# A minibinder interface on lumazine synthase

The target is bacterial 6,7-dimethyl-8-ribityllumazine synthase.

Target sequence: MGNMYSAKAVADGLKVAVCASRFNELVVTQLLDGALDALDRHSAGESDADVFWVPGSFELPATAKRLCDTGRYDGVLALGALIRGGTDHYDLLAAEVTKGLANLSMQSAVPVSFGVLTCDTLEQALERAGTKAGNKGADAMVSLIEMVNLSASIENPEE

Starting binder sequence: SAYRLLKMKGLLQMLYNIFAPSTSPKNIEKIFDIFREVFEENGYDMKYVERAIEFLRQNPDASNDEFVALRDELVREAAQ

Computed backbone of the complex, before any changes:
Amino acid sequence: MGNMYSAKAVADGLKVAVCASRFNELVVTQLLDGALDALDRHSAGESDADVFWVPGSFELPATAKRLCDTGRYDGVLALGALIRGGTDHYDLLAAEVTKGLANLSMQSAVPVSFGVLTCDTLEQALERAGTKAGNKGADAMVSLIEMVNLSASIENPEE
Amino acid sequence: SAYRLLKMKGLLQMLYNIFAPSTSPKNIEKIFDIFREVFEENGYDMKYVERAIEFLRQNPDASNDEFVALRDELVREAAQ
């Protein structure tokens, strides 16, 4: 029995859904741009993604679940940004979104990945959204592609 | 099973993706507790999530590639 559980991040032939929260939309747009760039750069041909904007991060787990349940996508990516800005709800929202998406990833037939930032300031968030500290949306998309391909190889081992 | 290992791999990646050393210590610990709960609820050996958490504490600026190396090591160990 082999014990190498890895796959290449090759996006050719994959269709992914991205759900993106409008909360802190400036940051999330940068995460989305990074994610779509990563998908394109890992595709020899046309990359294939549908993008679904939702009002806020609370909507991410439910929307991602609906997308998973359609059967139309090989994988689902959730993107969001939570910035501590003097709100009592920051900790609760971060925990609820995290738990909801983690549970979905365990329950879903298709891989689920997320690039949700939790930062104290907008500047810190922007640094992780494609400036000095890389792009967490791009990282999340690359890992999604890898997991989609691994899932496919489990289902079709002769390929 | 291979599906369980795929799921564990995904959970470990999500932990890395949400980790932000710049956020408050209380929020970081709450996030760690969420992943501990998910591992326990799904019957994974807790040593894997604890090793990932310890790596992040010791390497708060770790790149995705550095974390992926640990993630894949943990998955290989779990496959044995």

However plausible they look, the structures and binding effects described here are all computed predictions, not measurements.

## Helix 2 and the loop beyond it

The first step, E41->K in binder helix 2, performs about as well in silico as the starting design, which remains the running best. The glutamate forms a salt bridge with target K99, whereas the lysine only grazes target N103. Reversing the charge may cost so little because binder E37 also pairs with K99.

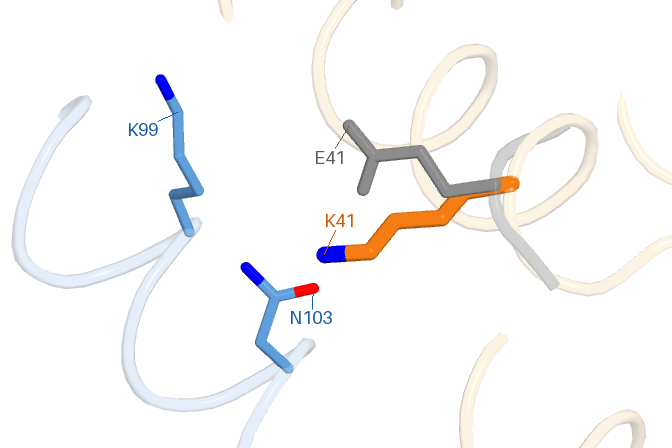
Binder E41->K beside target K99 and N103, with the old side chain in gray, the new one in orange and target residues in blue. The close-ups each come from a single predicted structure, whose polar contacts are dashed; the discussion ignores those that don't recur across predictions.

Y44->M, in the loop after helix 2, also ties with the running best and is not kept. Tyrosine and methionine both rest against target M106. This nonpolar contact appears to need neither an aromatic ring nor a hydroxyl group.

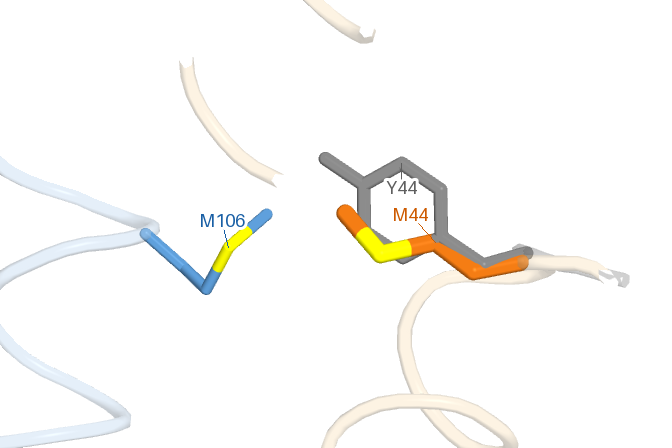
Binder Y44->M with target M106.

## Along helix 1

With A2->H, near the binder's N-terminus, the prediction is essentially unchanged, and alanine stays. Histidine retains the contact with target I154 and also reaches target Y5. The extra contact brings no evident gain, perhaps because a side chain at the tip of a helix buries little surface.

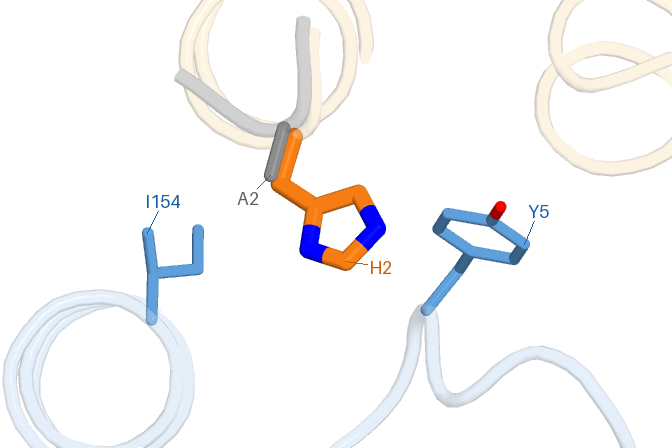
Binder A2->H with target Y5 and I154.

The neighboring substitution, Y3->E, comes out level with the running best and is set aside. Tyrosine lies against target I154 and hydrogen bonds to target E155. Glutamate loses the bond and only brushes I154, which suggests that the tyrosine's interactions contribute little.

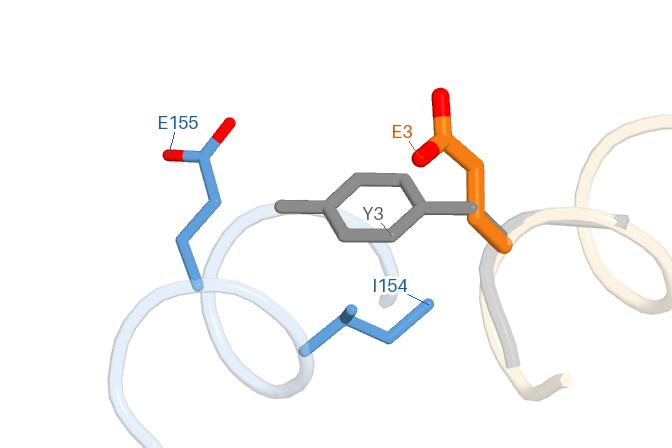
Binder Y3->E with target I154 and E155.

Farther along the helix, N17->Y underperforms in silico, so asparagine is retained. Its small amide hydrogen bonds to the backbone of target F114, in a strand. Tyrosine instead bonds to the backbone of target D139 and lies against D139, A140 and S143 on a target helix. Binder M14 also loses contact with target S113, and binder Y16 loses its backbone hydrogen bond to target K136. The ring probably does not fit where the amide sits, and its new contacts seem not to repay the disturbance.

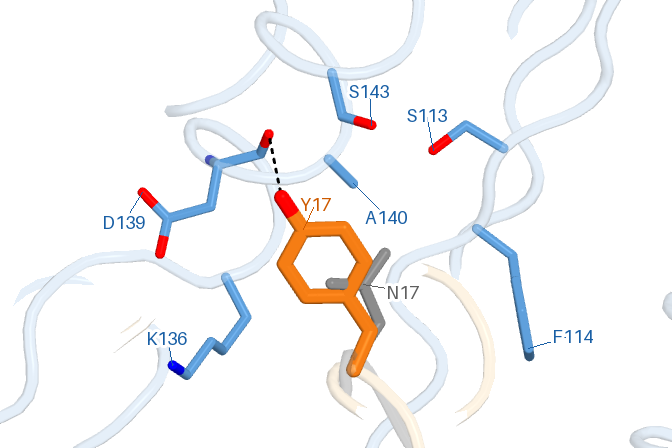
Binder N17->Y with target F114, K136, D139, A140 and S143.

K9->N makes no appreciable difference and is not carried forward. The lysine hydrogen bonds to the backbone of target Y5 and forms a salt bridge with target E146, while the shorter asparagine merely skims target M147. A close approach of like charges, between binder D72 and target E146, also disappears and may offset some of the loss.

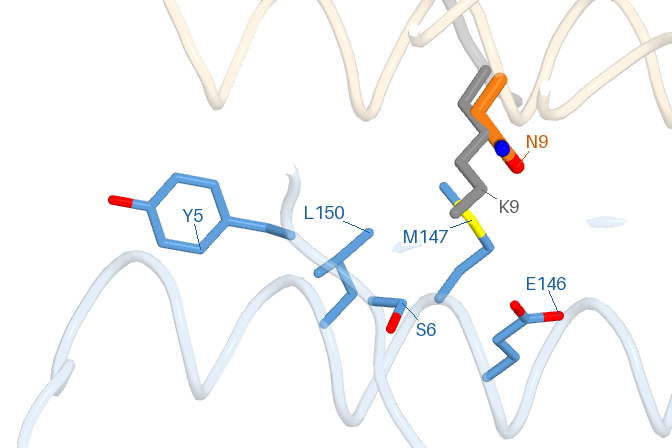
Binder K9->N with target Y5, E146 and M147.

At the same position, K9->T likewise matches the running best without replacing it. Threonine gives up the lysine's polar interactions and settles against target M147. Taken together, the asparagine and threonine variants suggest that this salt bridge is dispensable, as is common for charge pairs that water can reach.

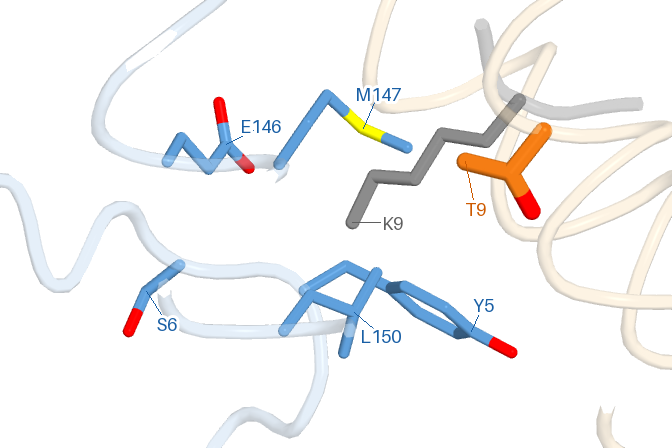
Binder K9->T with target Y5, E146, M147 and L150.

## Side chains facing the target's helices and N-terminus

K30->G, in binder helix 2, leaves the predicted performance about where it was, and lysine stays. Glycine cannot reproduce the lysine's contact with target A95, and the hydrogen bond from binder S24 to target R84 is lost as well. Neither interaction seems essential, and even glycine's tendency to loosen a helix carries no visible penalty here.

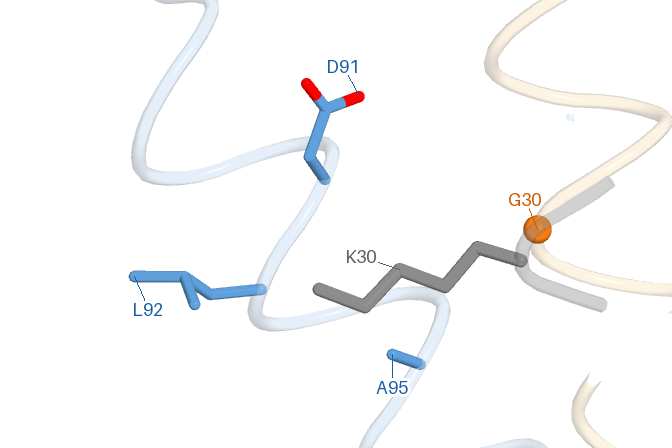
Binder K30->G with target D91, L92 and A95.

The next step, L11->M in helix 1, underperforms the running best in silico and is dropped. Both side chains sit against target A102 and M106, so the contacts do not explain the result. One possibility is that branched leucine fills this space with less loss of freedom than the more flexible methionine.

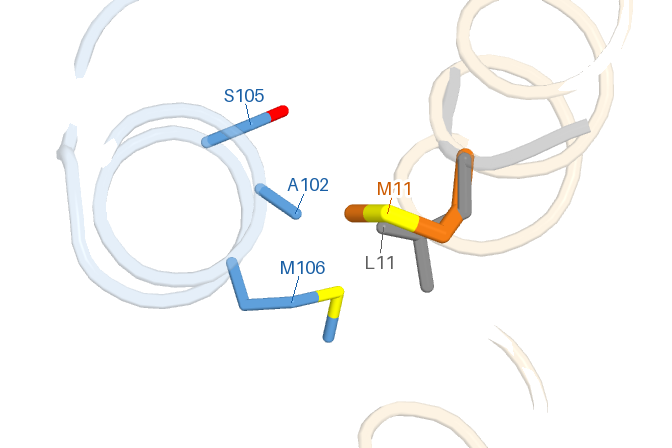
Binder L11->M with target A102, S105 and M106.

For L6->I, also in helix 1, the result is a draw, and leucine remains. Leucine covers target M147, L150, S151 and I154, and isoleucine reaches all of these except S151. This largely hydrophobic face of a target helix appears to accept either branching pattern.

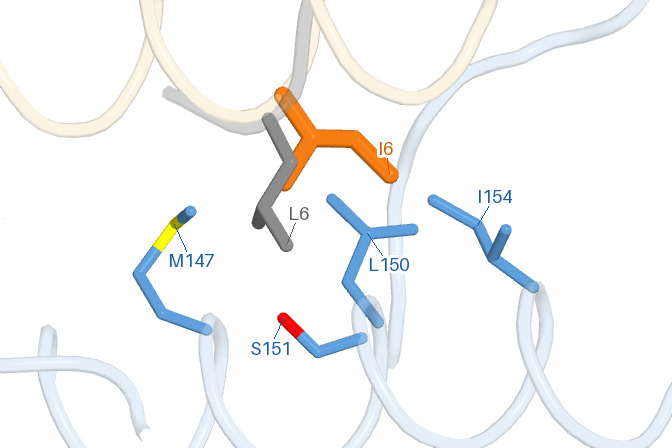
Binder L6->I with target M147, L150, S151 and I154.

Back in helix 2, E41->N is neutral in silico and is not adopted. The salt bridge to target K99 disappears, and asparagine finds no lasting partner on the target. Since negative, positive and uncharged side chains all fare alike, binder position 41 probably has little influence on predicted binding.

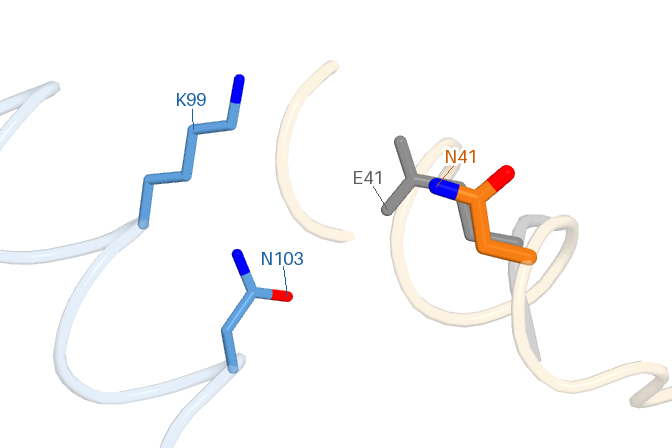
Binder E41->N with target K99 and N103.

L5->W in helix 1 performs on a par with the running best, which is still the starting design. Leucine rests against target Y5, but the larger tryptophan makes only glancing contact with it. Placing an aromatic ring near another does not ensure that they stack, because the backbone must also present them at a suitable distance and angle.

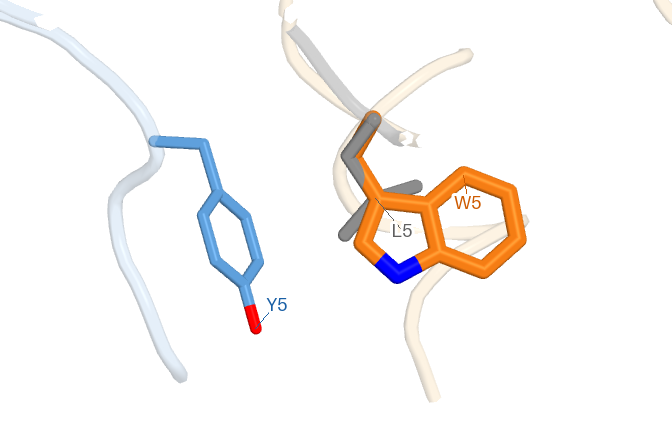
Binder L5->W with target Y5.

## Where helix 1 meets the target's strand

I18->A outperforms the starting design in silico by a wide margin and becomes the running best. Isoleucine contacts target F114, V116 and T118, with a backbone hydrogen bond to T118, while alanine keeps only the contact with F114. Its neighbors, however, gain contacts: binder N17 now lies against target F114 and hydrogen bonds to target S143, and binder P21 meets target L117. Earlier in the helix, binder L11 loses target A102, and binder M14 loses target S105 and S113.

A reasonable inference is that the bulky, beta-branched isoleucine props this end of the helix away from the strand, and that alanine lets it seat more comfortably. A side chain can touch a good deal of the target and still hinder the fit of the residues around it.

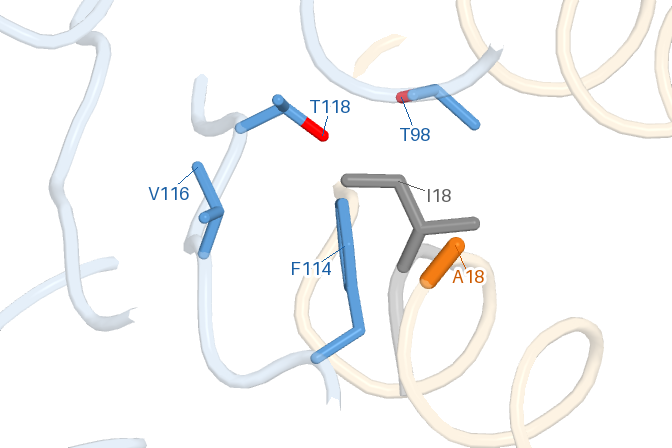
Binder I18->A with target T98, F114, V116 and T118.

Made on the design that now carries A18, G10->S underperforms in silico, and glycine is kept. Glycine just reaches target M147, and serine adds only faint contacts with target S105 and V112. Farther along the helix, binder N17 loses its hydrogen bond to target S143, and binder P21 parts from target L117 and K136. The helix may pass so close to the target here that even a small side chain shifts it.

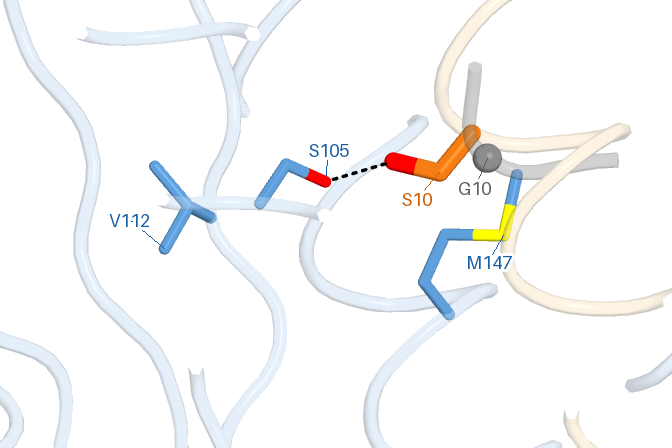
Binder G10->S with target S105, V112 and M147.

With M14->F, the design underperforms the running best, so methionine stays. Methionine lies among target L101, A102, V112 and F114, between a helix and the strand. Phenylalanine keeps all these partners and adds target S105, so lost contacts cannot account for the predicted decline. A flexible chain may simply follow the shape of this hydrophobic groove better than a rigid ring does.

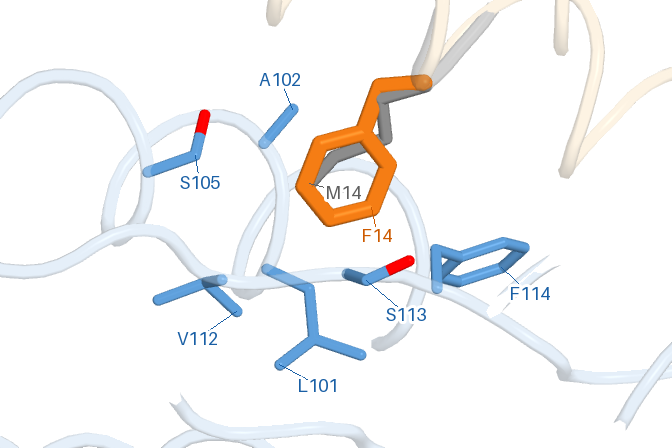
Binder M14->F with target L101, A102, S105, V112 and F114.

P21->S, at the end of helix 1, outperforms the running best in silico and is carried forward with A18. Proline touches target L117 and K136. Serine keeps the L117 contact and forms a hydrogen bond between its own backbone and that of target T118. New hydrogen bonds also join binder Q13 to target S143 and binder S24 to target D120, although binder N17 no longer rests against target F114.

Proline lacks an amide hydrogen and restricts the shape of the chain. Replacing it plausibly frees this segment to pair with the target's strand.

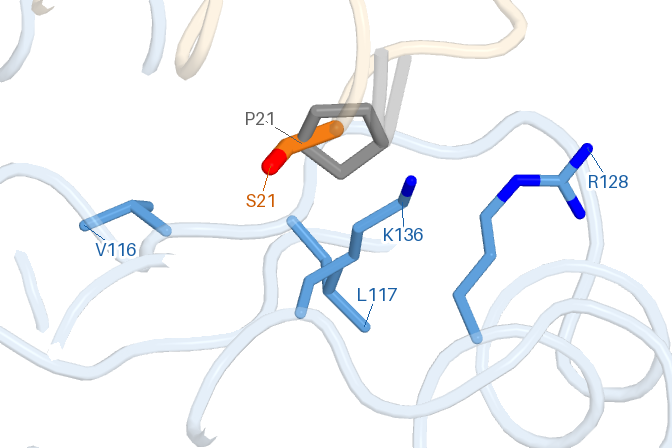
Binder P21->S with target V116, L117, R128 and K136.

## The interface as a whole

The best design overall is I18->A + P21->S. It far outperforms the starting design in silico, and its interface is predicted with confidence.

Final binder sequence: SAYRLLKMKGLLQMLYNAFASSTSPKNIEKIFDIFREVFEENGYDMKYVERAIEFLRQNPDASNDEFVALRDELVREAAQ

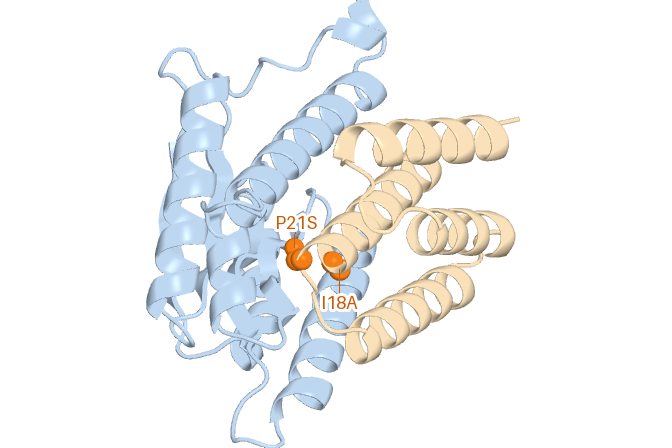
The whole final complex, with the target in pale blue, the binder in pale orange and the side chains changed by I18->A + P21->S as orange spheres.

The predictions favor a binder whose first helix fits closely against the target's strand and the helices flanking it. On the binder, this means glycine at position 10 and a small side chain, alanine, at 18. Leucine is preferred at 11, against target A102 and M106, and methionine at 14, in the groove formed by target L101, A102, V112 and F114. Position 17 suits a compact polar residue, asparagine, which in the final model joins binder Q13 in hydrogen bonding to target S143. Either leucine or isoleucine serves at position 6, on the patch around target M147, L150 and I154.

Where helix 1 ends, the models favor a backbone able to hydrogen bond with the target, with serine in place of proline at 21. Binder S21, S22, T23 and N27 all bond to target T118, and binder S24 reaches target R84 and D120. Helix 2 adds packing from binder I34, F35 and V38 along target residues A95 to A102. Apart from position 21, these roles rest on the modelled structure alone and are not tested by substitution.

Binder positions 2, 3, 5, 9, 30, 41 and 44 tolerate the substitutions tried, even where a salt bridge is lost. What the predictions disfavor is extra bulk at 10, 17 or 18, phenylalanine at 14, methionine at 11 and proline at 21. Near the target's strand, they reward a close fit and backbone pairing over larger side chains.